The surface this minibinder covers, on a thioredoxin-like fold domain-containing protein from Hyphomicrobium, runs from a helix bearing both hydrophobic and charged side chains across neighbouring loops to the start of another helix. Nothing here rests on a binding measurement: every structure and outcome is a prediction.

The target sequence is: MRRLLVGFFFALLMSLPLGASRADLDITSTPSNVDFELVVVEADGCIYCRLFRRDVLPAYEASKQGKDAPVRFLDVNDIETARLDLKSTVDVVPTFVIVKSQHEVGRISGYMGPENFFHSIKYLIASAP

The starting binder, 86 residues long, is: DEEFSPGEELFLKLYQQFLPAYKIGGYRKFLLSNPDLRKYMTEDELNEIVSELDKIPEDRPDNSKVMKIFTKAHGYFFKRWKELNQ

Structure prediction before any mutation:
């Protein structure tokens, strides 16, 4: 009857409990499974692009969305060499493109403040095929 | 890391004030009555910006169009700002 109580086995392995600490280290940051990117198309001298970088980027990088879709900055003049499958041309900077495996899922054209940005990003990621 | 010039800081402050006014449809009064906008943009330029924003349907937001319109506004503003502040 005592057989399965050898369950000591697992606990004790203590695997090393840990455990918790082990996971706490920043060495566990995981870009694995990241199929999404946020491509921020920008240009030199773009005042709204710089406003985004100052006001929103830090919060985005700390957010769940920012961990699921890391930022990649792309100069508008480099689009043709970026190997991205975009649904249309970029006609305003900044433009925020959610891509999955280099294919555009959707975009936000222009920066309209933090609330607009986070609402739109959450929607685009959640609705991706 | 990137510092804004005084003219850029002023314009961005105005842009940040514009955004909530635009969201509730109150941008005409803001654009036509703001003392800093009136200092650095002509009445014709301000009326042009208002007229272009008026063409955007209320039930179909178009951020790309707003950004294009405000890129033009920034151009007008900054040209005059440079003239007055050298």
């Amino acid at each position: 009857m005592r057989r399965l109580l050898v369950g000591f086995f697992f606990a004790l392995l203590m695997s090393l409990p840990l455990g918790a600490s082990r996971a706490d280290l920043d060495i566990t940051s995981t870009p694995s499974n990241v199929d999404f990117e946020l491509v921020v198309v920008e240009a030199d001298g773009c005042i709204y692009c710089r406003l985004f970088r100052r006001d929103v980027l830090p919060a985005y990088e700390a957010s769940k969305q920012g961990k699921d879709a890391p930022v990649r900055f792309l100069d508008v003049n480099d689009i043709e060499t970026a190997r991205l499958d975009l649904k249309s041309t970029v006609d305003v900077v900044p433009t925020f493109v959610i891509v999955k495996s280099q294919h555009e899922v959707g975009r936000i054209s222009g920066y309209m403040g933090p609330e607009n940005f986070f609402h739109s990003i959450k929607y685009l990621i959640a609705s991706a095929p | 890391d990137e510092e804004f010039s005084p003219g850029e800081e002023l314009f961005l402050k105005l842009y940040q004030q514009f955004l909530p006014a635009y969201k509730i449809g109150g941008y005409r009064k803001f654009l036509l009555s703001n003392p800093d906008l009136r200092k650095y943009m002509t009445e014709d330029e301000l009326n042009e910006i208002v007229s272009e924003l008026d063409k955007i349907p209320e039930d179909r937001p178009d951020n790309s169009k707003v950004m294009k319109i405000f890129t033009k506004a920034h151009g007008y503003f900054f040209k005059r700002w440079k003239e007055l502040n050298q």

The binder's opening loop and first helix lie mainly against the target helix carrying Ile47, Tyr48, Arg50, Leu51, Arg54 and Asp55. Its fifth helix also touches that helix and reaches the target loops at Asp91, Val92 and Gly110 to Met112. Each candidate is made from, and compared with, the current lead, which is the best design so far.

What does Gln16→Tyr do, in the binder's first helix, where glutamine rests on the target's Leu51 and hydrogen bonds to Asp55?

The candidate is predicted to bind more tightly and becomes the current lead. Tyrosine keeps those interactions, lies against the target's Asp55 and Tyr111, and adds a hydrogen bond to Tyr111. The binder's Met67 also gains contact with the target's Met112. A ring with a polar tip seems well suited to spanning helix and loop.

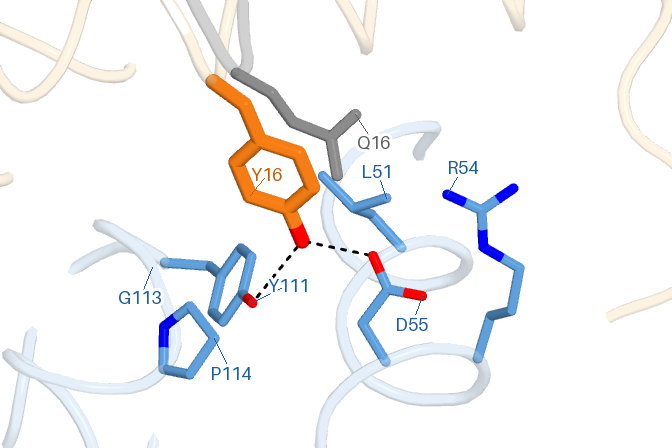
Gln16→Tyr is shown with the old side chain in gray, the new one in orange, and target residues including Leu51, Asp55 and Tyr111 in blue. In every panel, a dashed line is a polar contact in that particular model; a bond that most other predictions lack is treated as absent in the text.

How does Glu9→Tyr + Leu19→Trp fare, given that these first-helix residues respectively form a salt bridge with the target's Arg54 and touch its Met112?

It ranks far worse and is dropped. No reliable binding arrangement emerges, so there are no new contacts to interpret. Tryptophan may be too bulky for its site, but the effects of the two changes cannot be separated.

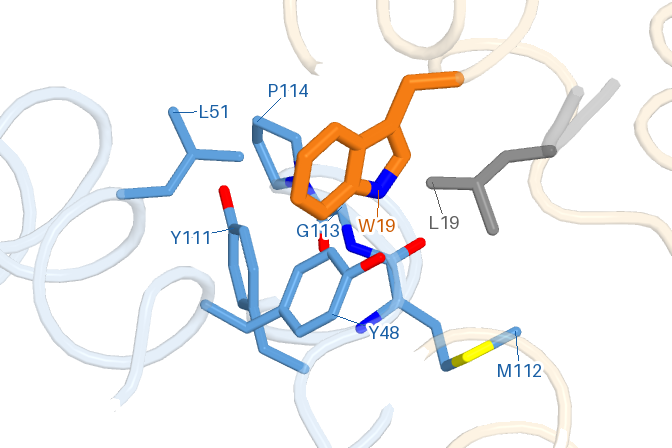
Leu19→Trp is shown with target residues including Tyr111, Met112 and Pro114.

The binder's Glu2, in the opening loop, grazes the target's Arg50, while its Tyr15, in the first helix, leans on the target's Tyr48 and hydrogen bonds to the Tyr111 backbone. What follows from Glu2→Phe + Tyr15→Glu?

The pair scores far below the current lead, and the binder cannot be placed on the target with confidence. Putting a charge where an aromatic ring covers the target is plausibly costly, though the loop change may contribute.

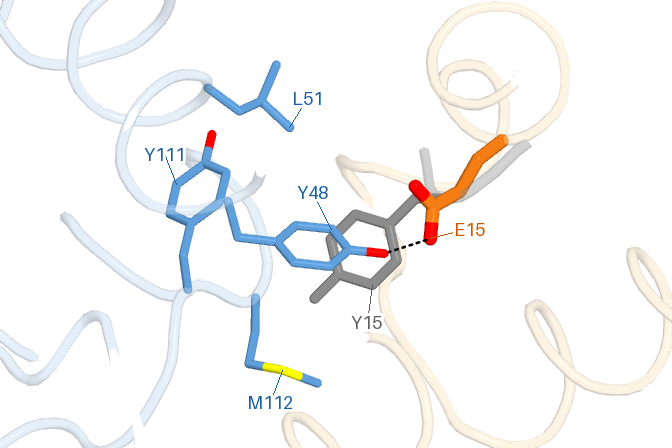
Tyr15→Glu appears with the target's Tyr48, Leu51, Tyr111 and Met112.

What about Leu12→Ile, at a first-helix position that sits against the target's Ile47 and Leu51?

Predicted affinity is higher, and the change is carried forward. Isoleucine touches the same residues, so the contacts alone do not explain the gain. Its different branching may fit this hydrophobic patch more closely.

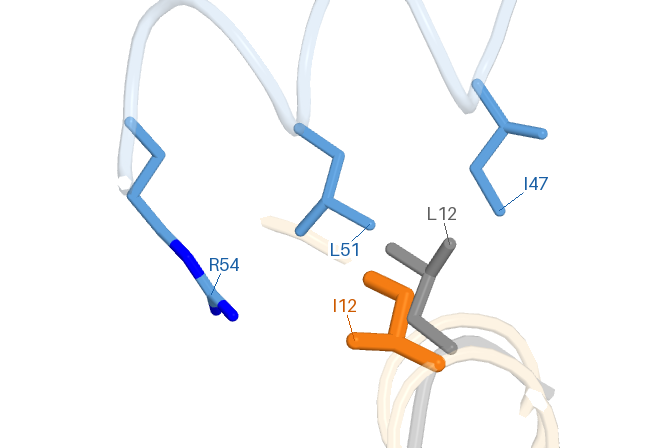
Leu12→Ile is drawn beside the target's Ile47, Leu51 and Arg54.

What happens with Phe4→Leu + Asn47→Arg, when the binder's loop phenylalanine covers the target's Ile47, Arg50, Leu51 and Arg54, and its fourth-helix asparagine has no lasting target contact?

This candidate is predicted to bind more weakly and is set aside. Leucine reaches only Arg50, whose new hydrogen bond with the backbone of the binder's Glu2 accompanies the change. The added arginine finds no regular partner, making the lost ring the likelier cause, though it is not tested alone.

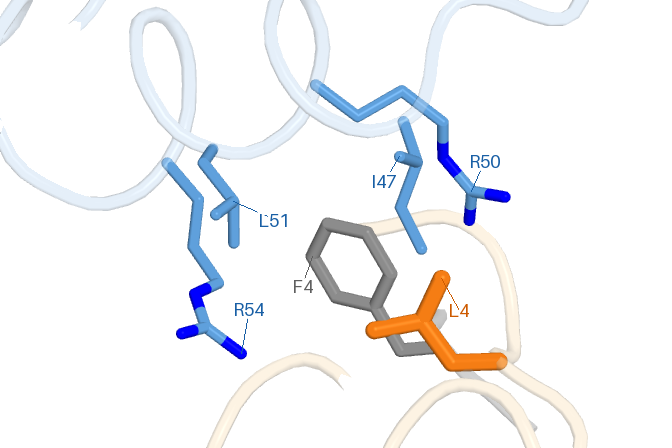
Phe4→Leu is shown among the target's Ile47, Arg50, Leu51 and Arg54.

In the fifth helix, the binder's Ser64 hydrogen bonds to the target's Asp91 and touches Val92. How does Ser64→Glu compare?

It ranks worse, so serine stays. Glutamate contacts the target's Val92 and Ser109 but brings a negative charge close to Asp91, which loses its salt bridge with the binder's Lys68. Repulsion probably outweighs the added packing, which includes the binder's Met67 meeting Val92.

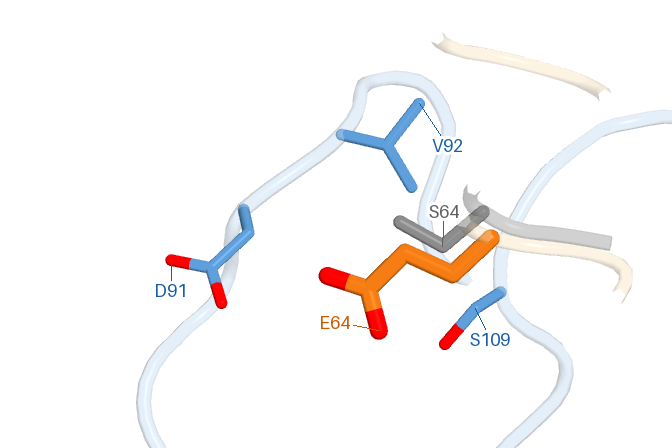
Ser64→Glu appears beside the target's Asp91, Val92 and Ser109.

Further along that helix, the binder's Phe70 hydrogen bonds through its backbone to the target's Tyr48, and its Phe78 makes no persistent target contact. What comes of Phe70→Met + Phe78→Met?

The candidate scores above the current lead and replaces it, with both changes kept. The backbone bond survives, Met78 likewise has no steady partner, and the binder's Met67 loses touch with the target's Met112. These contacts do not account for the improvement, and neither change can be credited alone.

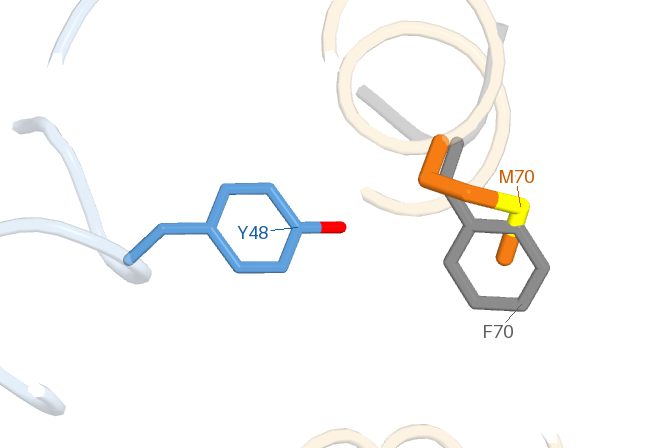
Phe70→Met is drawn with the target's Tyr48.

Where does Asn63→Met place the binder, given that this fifth-helix asparagine lies against the target's Met112?

Its predicted affinity is lower, and asparagine is retained. Methionine still meets Met112, but the binder's Val66 no longer does. The longer side chain may displace its neighbour's contact without adding anything useful.

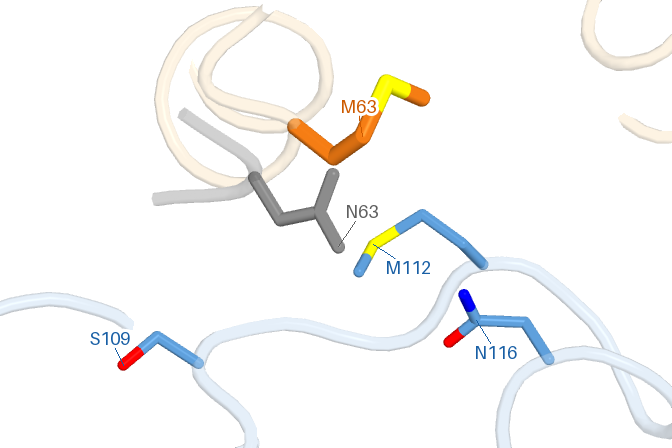
Asn63→Met is shown near the target's Ser109, Met112 and Asn116.

What is the effect of Tyr16→Leu, where the binder's tyrosine contacts the target's Leu51 and both touches and hydrogen bonds to Asp55 and Tyr111?

The binder is predicted to bind more weakly, so tyrosine remains. Leucine only brushes Leu51 and Asp55 and cannot form side-chain hydrogen bonds. Together with the glutamine result, this suggests that the position benefits from a broad, long side chain with a polar end.

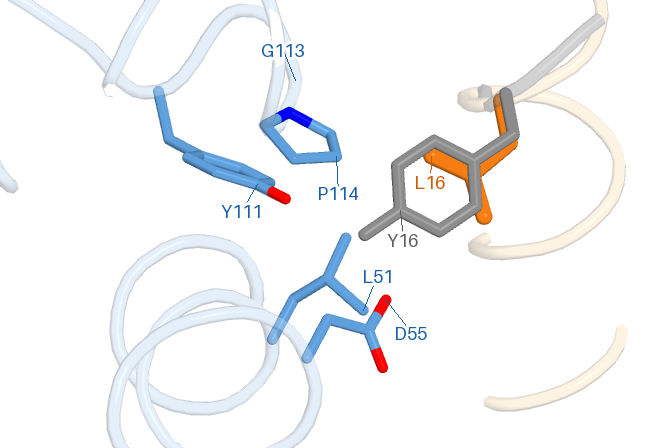
Tyr16→Leu appears with target residues including Leu51, Asp55 and Tyr111.

The binder's Met67, in the fifth helix, nestles among the target's Tyr48, Val92, Gly110 and Tyr111. What does Met67→Gln bring?

It ranks about the same, and the current lead stands. Glutamine touches Tyr48, Val92, Gly110 and Met112 and hydrogen bonds to the Tyr111 backbone. It is similar in length to methionine, and the new bond may offset the cost of burying a polar group.

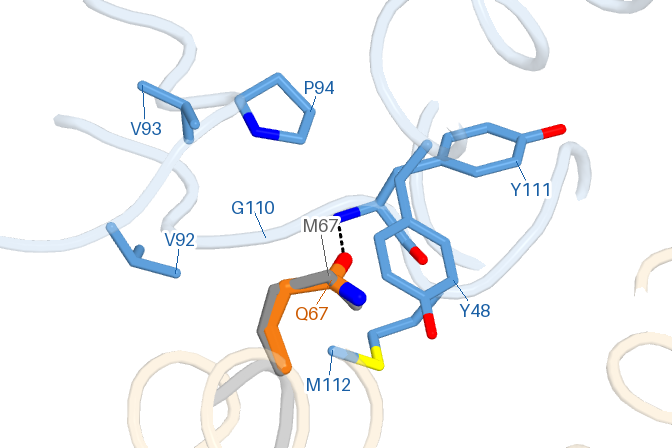
Met67→Gln is drawn among target residues including Tyr48, Val92, Gly110 and Tyr111.

How does Phe4→Asn + Tyr15→Trp turn out, when the binder's phenylalanine now covers the target's Ile47, Arg50 and Arg54, and its tyrosine still meets Tyr48 and bonds to the Tyr111 backbone?

Predicted affinity is far lower, and neither change is kept. Asparagine hydrogen bonds to Arg50, while tryptophan touches Tyr48 and Met112 without the backbone bond. The binder's Ser64 gains contact with the target's Val92, but its Glu3 loses a backbone bond to Arg50, and its Glu8 and Phe11 part from Ile47 and Tyr48 respectively. Either change, or both, may unsettle this end of the binder.

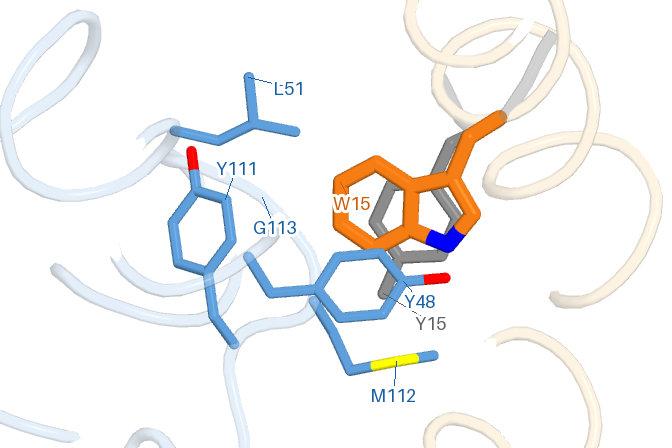
Tyr15→Trp is shown with target residues including Tyr48, Tyr111 and Met112.

And Phe4→Tyr + Lys23→Arg, which alters the same ring over the target's Ile47, Arg50 and Arg54, along with a first-helix lysine that only skims the target's Glu115?

This pair ranks far worse and is discarded. Arginine remains marginal at Glu115, while tyrosine lies on Arg50 and Arg54 and hydrogen bonds to the backbones of Ile47 and Leu51. Although the binder's Ser64 picks up Val92, its Glu8 loses both Ile47 and the Arg50 salt bridge, and its Phe11 leaves Tyr48. Accommodating the hydroxyl may shift the first helix, though the arginine's part is not isolated.

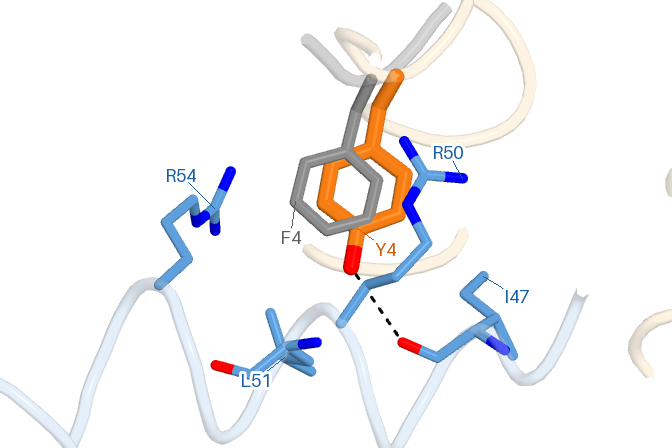
Phe4→Tyr appears among the target's Ile47, Arg50, Leu51 and Arg54.

What results from Glu9→Asp, which shortens the first-helix side chain that forms a salt bridge with the target's Arg54?

The candidate scores about level with the current lead and is not adopted. Aspartate keeps the bridge, and the binder's Glu2 settles against the target's Arg50, Arg53 and Arg54. Either length of acid appears acceptable here.

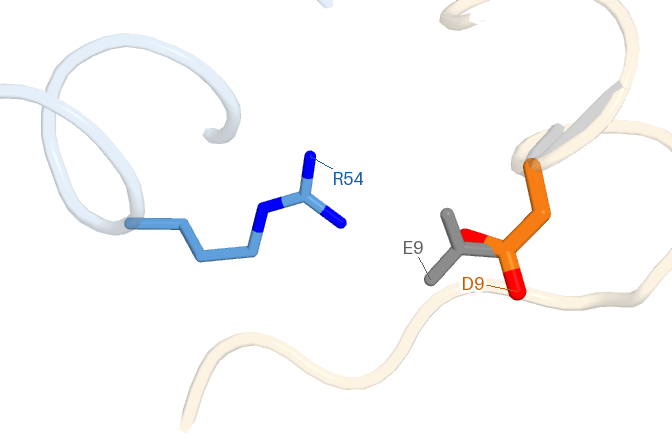
Glu9→Asp is drawn beside the target's Arg54.

How does the binder respond to Leu19→Tyr, where its first-helix leucine rests against the target's Met112?

It is predicted to bind more weakly, and leucine stays. Tyrosine touches the same methionine and gains no other partner, so the contacts give no clear cause. A compact aliphatic side chain may simply fit better than a large ring, which would agree with the earlier pair containing tryptophan here.

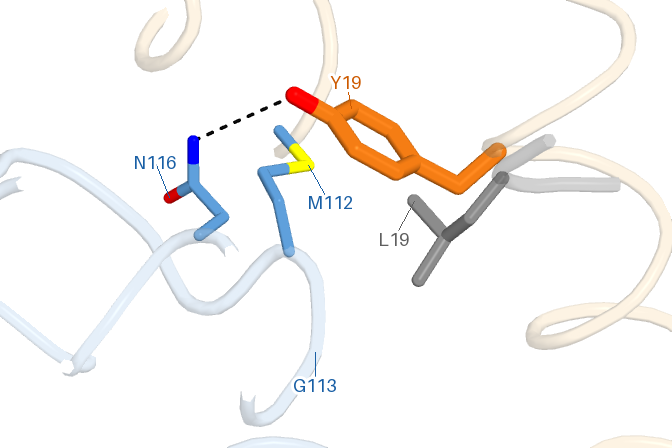
Leu19→Tyr is shown near the target's Met112, Gly113 and Asn116.

What about Tyr15→Phe, which removes the hydroxyl from the binder residue that lies on the target's Tyr48 and hydrogen bonds to the Tyr111 backbone?

Predicted affinity is essentially unchanged, and the current lead keeps tyrosine. Phenylalanine gives up the bond but contacts Tyr48, Leu51 and Tyr111. The ring seems to supply most of this position's value, or the extra packing compensates for the missing bond.

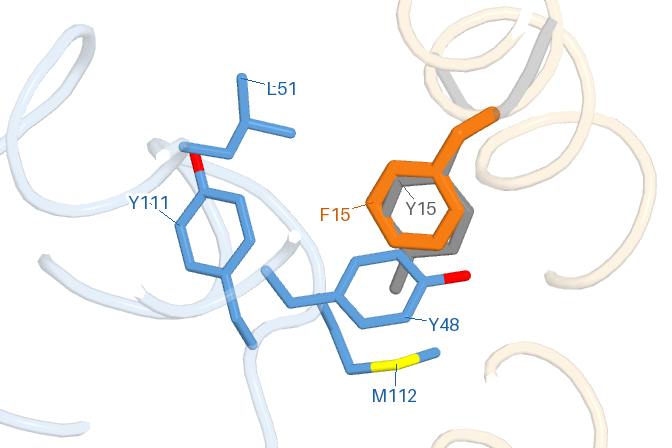
Tyr15→Phe appears with the target's Tyr48, Leu51, Tyr111 and Met112.

Where does Glu9→Val rank, with a small hydrophobic side chain replacing the binder acid that pairs with the target's Arg54?

It ranks roughly alongside the current lead, which is retained. Valine has no consistent target contact, and the binder's Phe4 slips off the target's Ile47. The salt bridge apparently contributes little, as is common when water competes for charged groups.

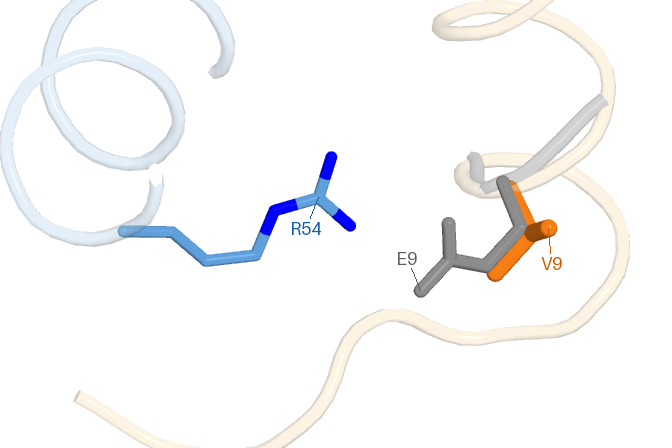
Glu9→Val is shown with the target's Arg54.

The binder's Phe11, in the first helix, sits against the target's Tyr48. What does Phe11→Trp do?

The candidate is predicted to bind about as tightly and is not carried forward. Tryptophan hydrogen bonds to Tyr48 in place of the earlier packing, and the binder's Met67 regains the target's Met112. The exchange of interactions appears to be roughly even.

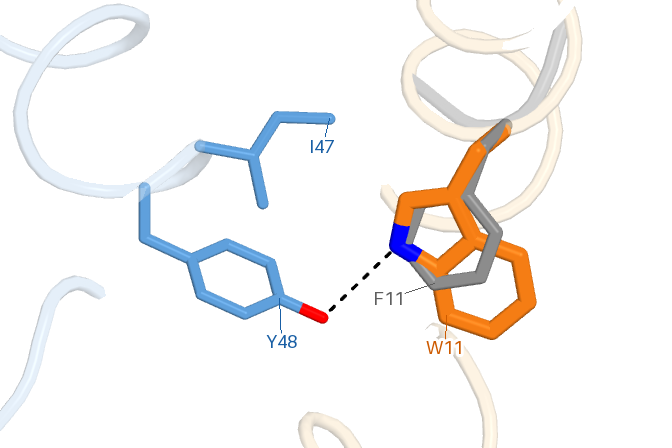
Phe11→Trp is drawn beside the target's Ile47 and Tyr48.

How does Ile12→Val + Lys68→Arg compare, when the first-helix isoleucine touches the target's Ile47 and Leu51, and the fifth-helix lysine lies along Asp91 and Val92, forming a salt bridge with Asp91?

It scores about the same, leaving the current lead in place. Valine keeps both hydrophobic partners, and arginine keeps the bridge without the lysine's packing. Both conservative changes seem tolerated, although opposing effects could cancel.

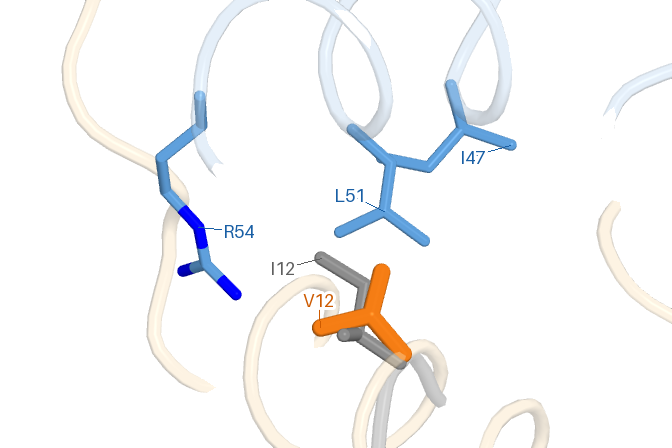
Ile12→Val appears beside the target's Ile47, Leu51 and Arg54.

Which design comes out best overall?

It carries Leu12→Ile + Gln16→Tyr + Phe70→Met + Phe78→Met, ranks far better than the starting binder, and has a confidently predicted interface.

Its sequence is: DEEFSPGEELFIKLYYQFLPAYKIGGYRKFLLSNPDLRKYMTEDELNEIVSELDKIPEDRPDNSKVMKIMTKAHGYFMKRWKELNQ

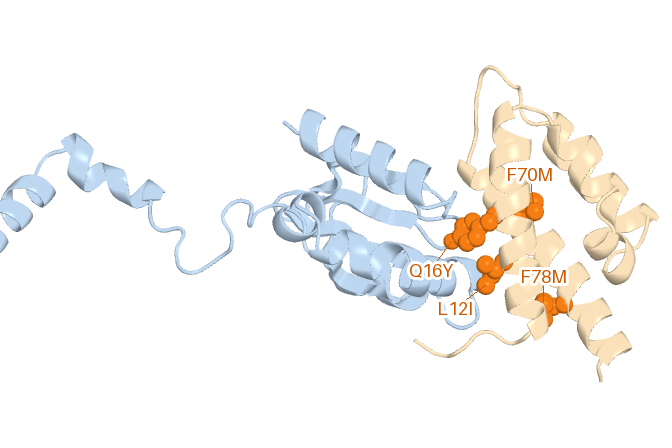
The whole final complex is shown with the target in pale blue, the binder in pale orange, and side chains that differ from the start as orange spheres.

What, then, does this target want from a binder?

Along the target's Ile47 to Asp55 stretch, the predictions favor closely fitted hydrophobic and aromatic side chains. On the binder, that means phenylalanine at position 4, a beta-branched residue such as isoleucine at 12, and tyrosine or phenylalanine at 15. At 16 they favor tyrosine, which links the target's Asp55 and Tyr111.

Over the target's loops, they favor binder residues Leu19 and Asn63 beside Met112, methionine or glutamine at 67, and a small polar Ser64 with a positive side chain at 68 facing Asp91. Methionines at 70 and 78 are favored as a pair, for reasons the contacts leave open. Position 9 can do without its salt bridge, and position 11 accepts phenylalanine or tryptophan.

The predictions argue against an acid next to the target's Asp91, larger side chains at binder positions 19 and 63, and leucine at 16. Replacing the binder's Phe4, or putting glutamate or tryptophan at 15, also looks risky, though that evidence comes only from paired changes. An added hydrogen bond does not by itself raise predicted affinity, and it seems most useful when the surrounding packing stays intact.